Engineer: The target is a bacterial antitoxin: MNERITIDANICHGKPVIKGTRVLVANILSALGSGDSIEEILNDYPNITREDIFAAIKFGGQLSRFEELPYEEKVL

The starting antibody Fv, numbered sequentially along each chain, is: VH: QVQLVQSGAEVKKPGASVKVSCKASGYTFTEYYINWVRQAPGQGLEWMGDIDAEDGDTQYDKKFQGRVTMTRDTSISTAYMELSRLRSDDTAVYYCARERAGGPIRHGMDVWGQGTTVTVSS VL: DIQMTQSPSFLSASVGDRVTITCRASQGVYNFLAWYQQKPEKAPKRLIYAASRLDSGVPSRFSGSGSGTEFTLTISSLQPEDFATYYCQQDYYSPYTFGQGTKLEIK

Where do they meet?

Analyst: Mostly at the target's loops. VH CDR-H2 faces target His13 and Lys15, CDR-H3 reaches target Arg22, Asn27, Tyr45 and Pro46, and VL covers the target around Asn10 and Gly20. All structures and outcomes here are computed, not measured. Each mutant is compared with the parent, the best design so far.

Engineer: What about VL serine 94 to glutamine with VL tyrosine 96 to aspartate?

Analyst: The mutant scores level with the parent, which stays. In CDR-L3, Gln94 keeps the backbone-to-backbone hydrogen bond with target Asn10 but loses serine's other bonds to it. VL Asp96 gives up only marginal contacts.

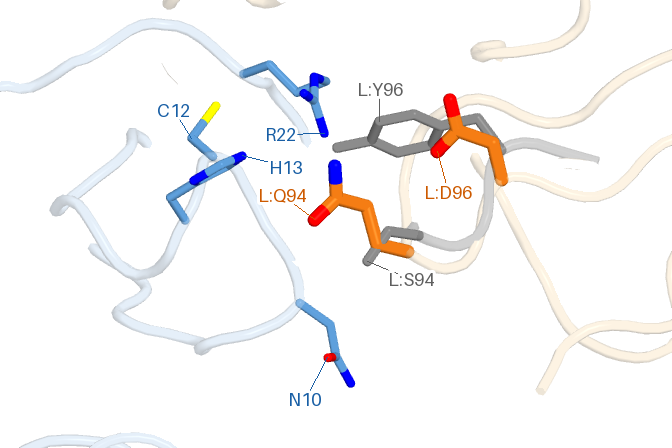
VL serine 94 to glutamine and tyrosine 96 to aspartate, with old side chains gray, new ones orange, and target Asn10, Cys12, His13 and Arg22 blue. These views use one predicted model apiece and draw its polar contacts as dashes; a bond that most other predictions lack is treated as absent in the text.

Engineer: VH aspartate 50 to threonine, VH glutamate 99 to tryptophan and VL arginine 53 to isoleucine?

Analyst: These are expected to hurt. The parent's Asp50 hydrogen-bonds to target His13, and its Glu99 forms a salt bridge with target Arg22. Losing those acids may be responsible, but the mutant cannot be placed reliably.

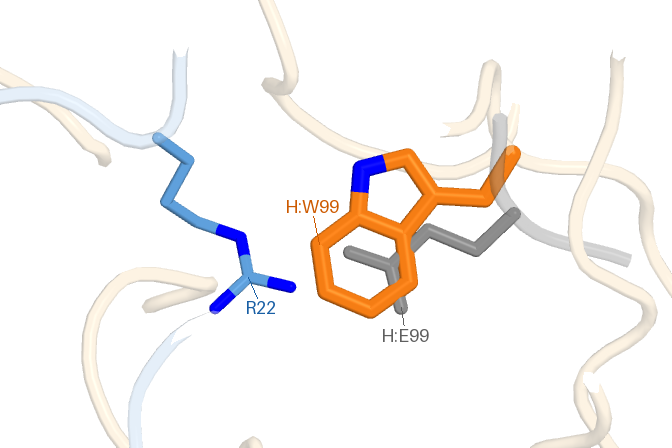
VH glutamate 99 to tryptophan, beside target Arg22.

Engineer: VH glycine 103 to phenylalanine, VL serine 94 to asparagine and VL tyrosine 96 to leucine?

Analyst: That scores below the parent, with an uncertain pose. VH Gly103 bonds backbone to backbone with target Arg22, a close approach that a ring might obstruct, though the substitutions cannot be separated.

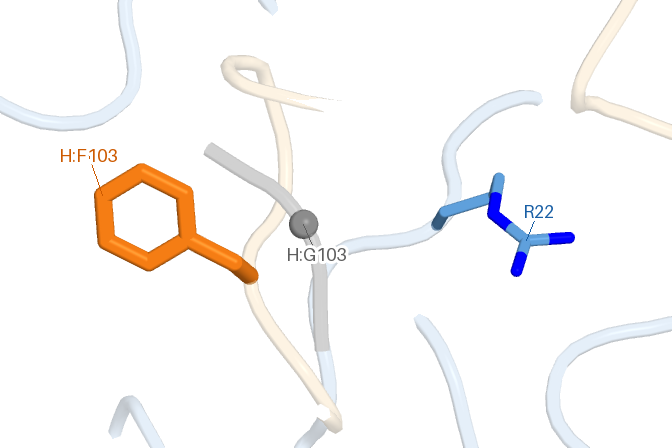
VH glycine 103 to phenylalanine, beside target Arg22.

Engineer: VH aspartate 52 to histidine with VL tyrosine 93 to histidine?

Analyst: The pair is expected to hurt. No dependable structure emerges, but histidines probably replace neither the aspartate's salt bridge to target Lys15 nor the tyrosine's fit against target Asp8, Asn10 and Ile11.

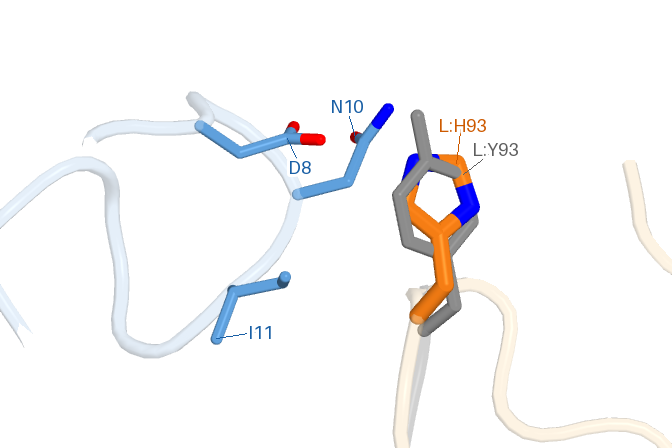
VL tyrosine 93 to histidine, with target Asp8, Asn10 and Ile11.

Engineer: In VH, aspartate 55 to glutamine and aspartate 57 to leucine?

Analyst: This mutant scores below the parent, and its placement is unclear. Glutamine lacks the charge that paired with target Lys15, and leucine's side chain cannot hydrogen-bond to target His13.

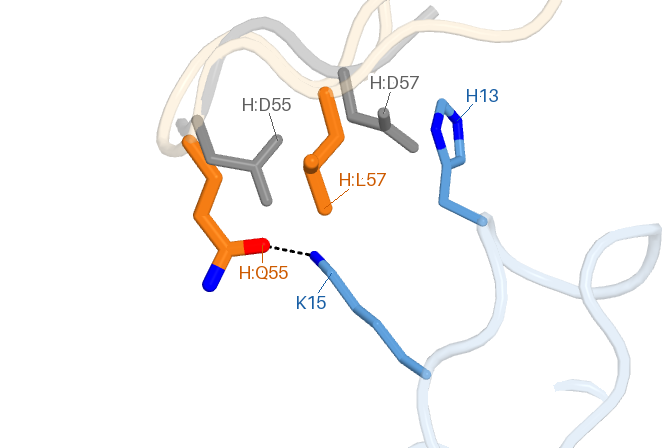
VH aspartate 55 to glutamine and aspartate 57 to leucine, with target His13 and Lys15.

Engineer: VH glutamate 99 to aspartate alone?

Analyst: It scores far above the parent and replaces it. This CDR-H3 acid keeps its salt bridge to target Arg22 while shortening by one methylene. VH Asp50 now also rests against target His13, and VL Ser94 adds a hydrogen bond to the target's Asn10 backbone. The shorter bridge may let the neighbouring loops seat better.

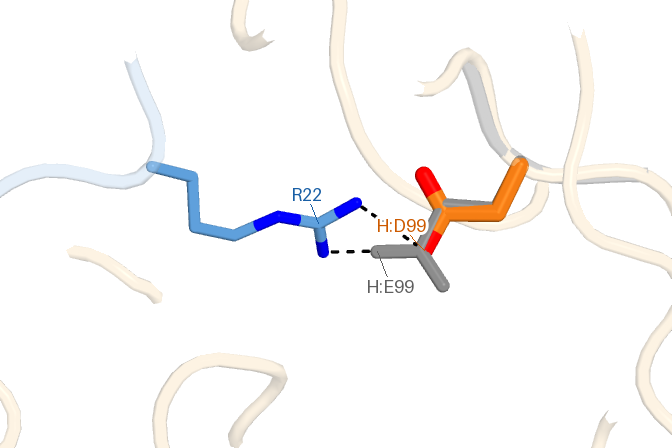
VH glutamate 99 to aspartate, beside target Arg22.

Engineer: VL tyrosine 96 to phenylalanine?

Analyst: It comes out about even, so tyrosine stays. Either ring only grazes target Asn10, suggesting that the hydroxyl contributes little.

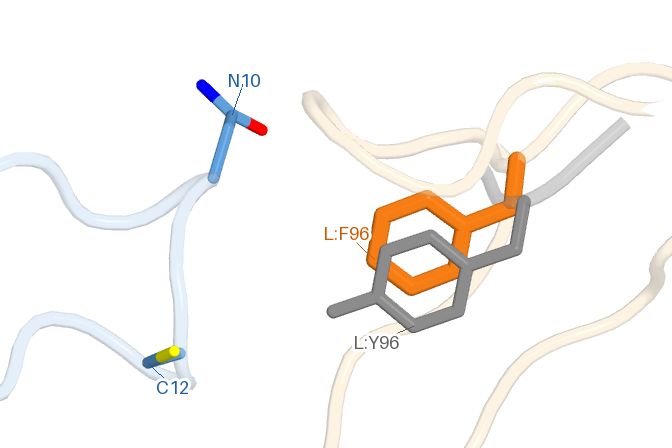
VL tyrosine 96 to phenylalanine, with target Asn10 and Cys12.

Engineer: VH glycine 103 to glutamine?

Analyst: That is expected to hurt. The backbone bond to target Arg22 disappears, although VH Pro104 gains contacts with target Tyr45 and Asn47. Together with the phenylalanine mutant, this suggests that the loop prefers glycine's small size or flexibility.

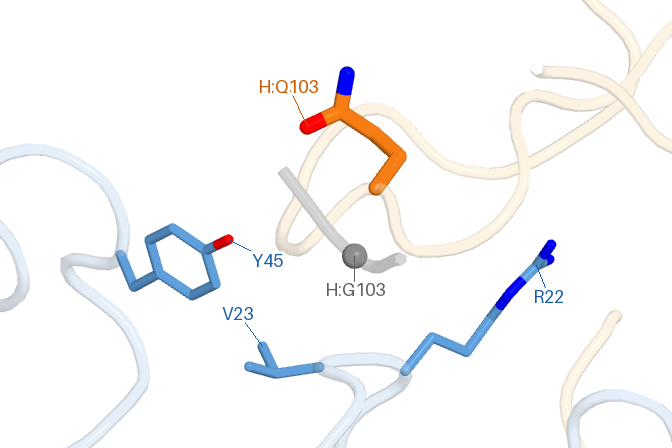
VH glycine 103 to glutamine, with target Arg22, Val23 and Tyr45.

Engineer: In VH, alanine 53 to proline and arginine 100 to serine?

Analyst: They score far below the parent. Before and after, position 53 has no lasting contact and position 100 merely brushes target Arg22, so their contacts do not explain it. VH Gly103 loses its bond to that arginine, perhaps reflecting altered loop shape.

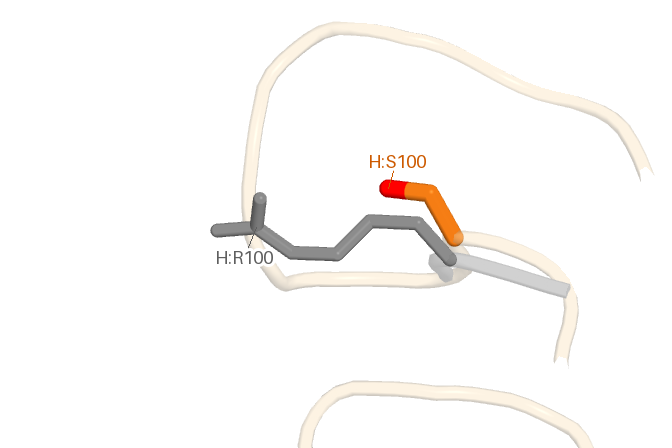
VH arginine 100 to serine, with no target residue near enough to draw.

Engineer: VH arginine 100 to serine with VH isoleucine 105 to lysine?

Analyst: This is expected to hurt badly, and the pose is unresolved. A charge replaces the hydrophobic side chain lying against target Pro46. Serine 100 is also suspect, being shared with the previous mutant, but neither isolates it.

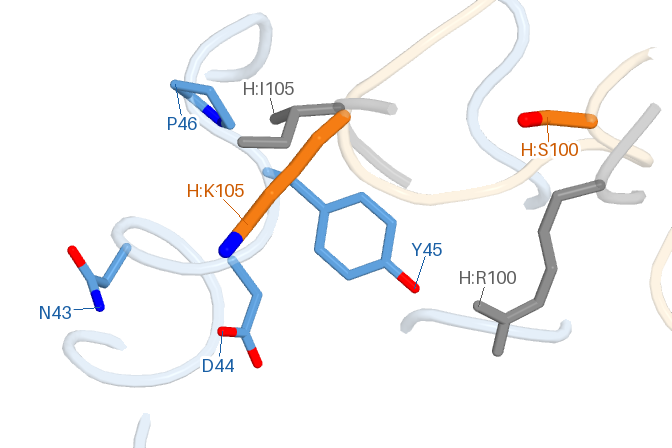
VH isoleucine 105 to lysine and arginine 100 to serine, with target Asn43, Asp44, Tyr45 and Pro46.

Engineer: VH aspartate 50 to leucine?

Analyst: Leucine scores far below aspartate, with no trustworthy placement. It is similar in size but cannot hydrogen-bond to target His13, so filling the space appears insufficient.

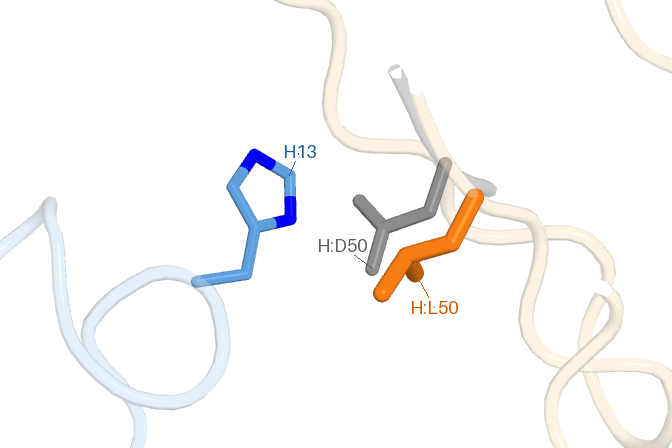
VH aspartate 50 to leucine, beside target His13.

Engineer: VH aspartate 57 to asparagine with VL tyrosine 92 to aspartate?

Analyst: Together they are expected to hurt greatly. One neutralizes a hydrogen-bond partner of target His13, and the other removes a ring covering target Ile11, Gly20 and Thr21. Either could matter, and the new contacts are uncertain.

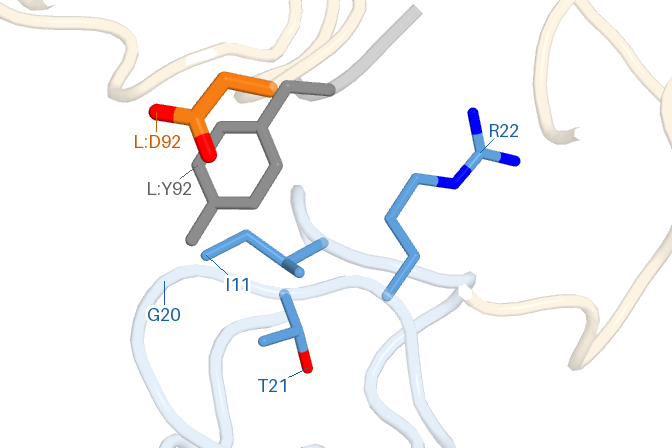
VL tyrosine 92 to aspartate, with target Ile11, Gly20, Thr21 and Arg22.

Engineer: VH glutamate 31 to aspartate, VH alanine 101 to valine and VL serine 52 to asparagine?

Analyst: This mutant scores above the parent, and all three carry forward. VH Val101 skims target Leu24 as well as Asn27, while the other two make no steady contact. Elsewhere, VH Gln59 gains a hydrogen bond to target His13. That may contribute, but no single substitution can be credited.

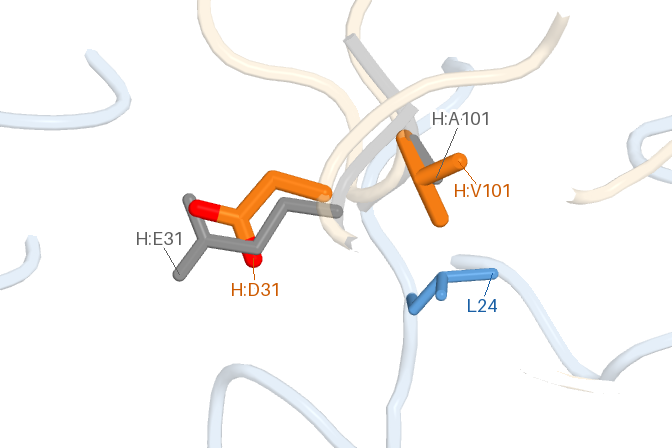
VH alanine 101 to valine and glutamate 31 to aspartate, with target Leu24.

Engineer: VH aspartate 50 to alanine?

Analyst: It scores far below the parent. Alanine loses contact with target His13, and VH Asp57 loses its backbone bond to that histidine. With leucine also faring poorly, aspartate's polar group looks important.

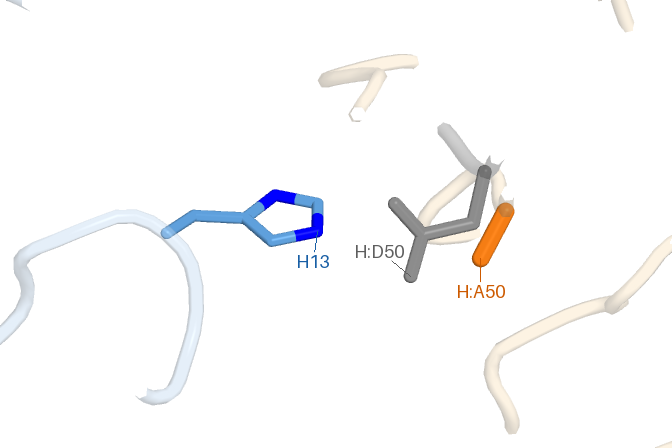
VH aspartate 50 to alanine, beside target His13.

Engineer: VH glycine 102 to isoleucine, VH isoleucine 105 to serine and VL tyrosine 92 to threonine?

Analyst: The combination is expected to hurt severely and yields no reliable complex. It adds bulk near target Asn27 while shrinking the side chains that cover target Pro46 and Ile11. Crowding and lost packing are both plausible causes.

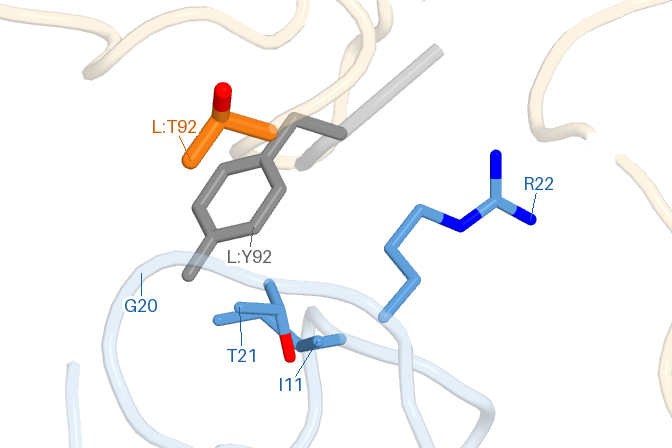
VL tyrosine 92 to threonine, with target Ile11, Gly20, Thr21 and Arg22.

Engineer: VH arginine 106 to glutamate with VL phenylalanine 32 to asparagine?

Analyst: The pair is expected to help, and this becomes the parent. In CDR-L1, Asn32 trades ring packing against target Thr21 and Arg22 for a hydrogen bond to the target's Gly20 backbone. VH His107 now lies against target Arg22 and VH Gly102 bonds to target Asn27, although VH Gly103 and VL Tyr93 lose hydrogen bonds. Neither residue at VH 106 makes lasting contact, but glutamate may suit the site's positive charges. Either substitution could be responsible.

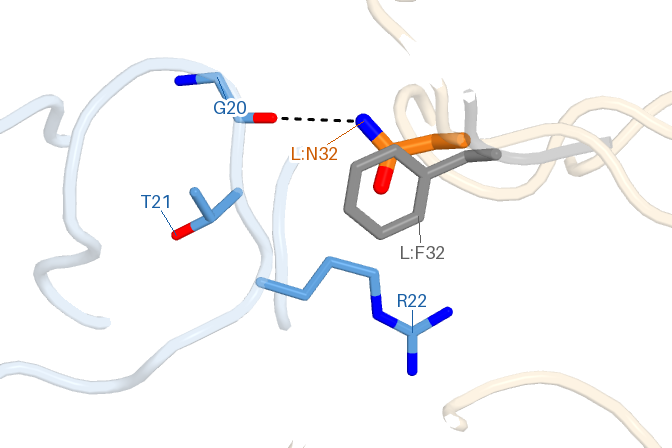
VL phenylalanine 32 to asparagine, with target Gly20, Thr21 and Arg22.

Engineer: VH glutamine 59 to asparagine, VL tyrosine 30 to methionine and VL aspartate 91 to tyrosine?

Analyst: They score far below the parent. The shorter VH Asn59 still touches target His13 but loses its hydrogen bond. VL Met30 and Tyr91 preserve the old contacts, yet VL Asn32 and Tyr92 lose their bonds to target Gly20. The cost may be spread across both patches.

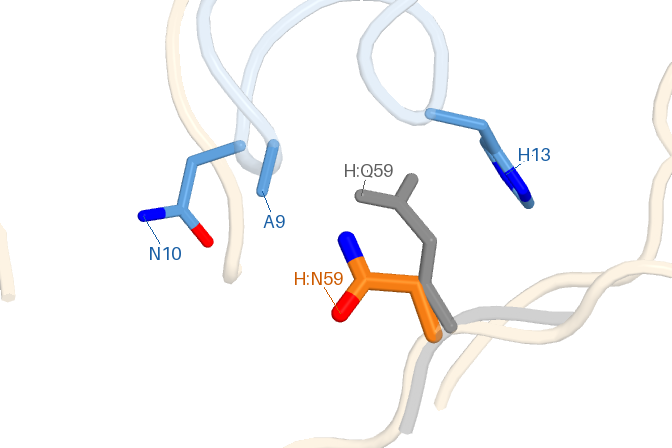
VH glutamine 59 to asparagine, with target Ala9, Asn10 and His13.

Engineer: In VH, glycine 102 to glutamate and histidine 107 to glutamate?

Analyst: These are expected to hurt. The glycine's backbone bond to target Asn27 and the histidine's packing against target Arg22 both dwindle to glancing contact. New contacts form around target Tyr45, but VH Asp55 loses its salt bridge to target Lys15, suggesting a shifted fit.

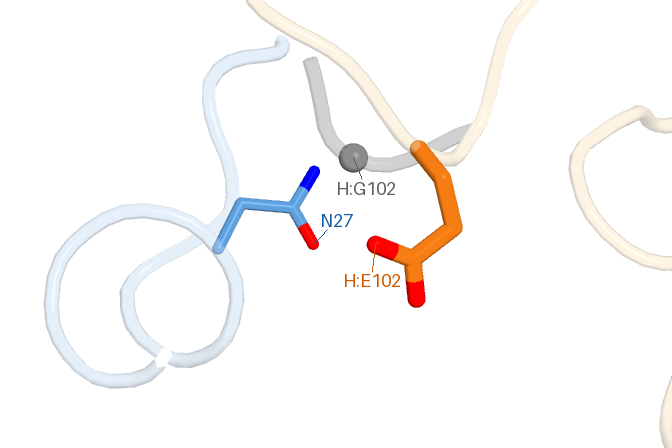
VH glycine 102 to glutamate near target Asn27, with the old binder laid onto the new pose.

Engineer: Which design is best overall?

Analyst: The one carrying VH Asp31, Asp99, Val101 and Glu106 with VL Asn32 and Asn52. It scores far above the start, and its interface is confidently predicted: VH: QVQLVQSGAEVKKPGASVKVSCKASGYTFTDYYINWVRQAPGQGLEWMGDIDAEDGDTQYDKKFQGRVTMTRDTSISTAYMELSRLRSDDTAVYYCARDRVGGPIEHGMDVWGQGTTVTVSS VL: DIQMTQSPSFLSASVGDRVTITCRASQGVYNNLAWYQQKPEKAPKRLIYAANRLDSGVPSRFSGSGSGTEFTLTISSLQPEDFATYYCQQDYYSPYTFGQGTKLEIK

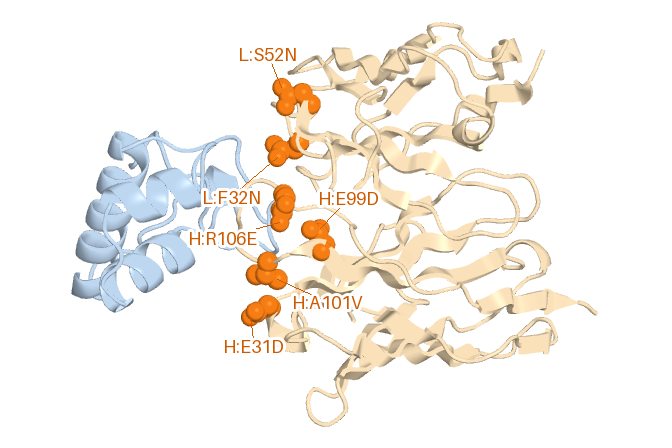
The whole final complex, with the target pale blue, the binder pale orange and side chains that differ from the start as orange spheres.

Engineer: What does this target want from a binder?

Analyst: The predictions favor a short acid at VH 99 for target Arg22, the clearest individual gain. Around target His13 they favor hydrogen bonds from VH Asp50, Asp57 and Gln59, with VH Asp52 and Asp55 pairing with target Lys15. They also favor an aromatic VL Tyr92, a hydrophobic VH Ile105 against target Pro46, and a polar VL Asn32 at target Gly20, although the evidence for most of these positions comes from combined substitutions.

They argue against nonpolar replacements for VH Asp50, large side chains at VH Gly103 and, less certainly, replacing VH Gly102 or Arg100. Extra acid near target Arg22 is not automatically favored: reach and placement appear to matter alongside charge.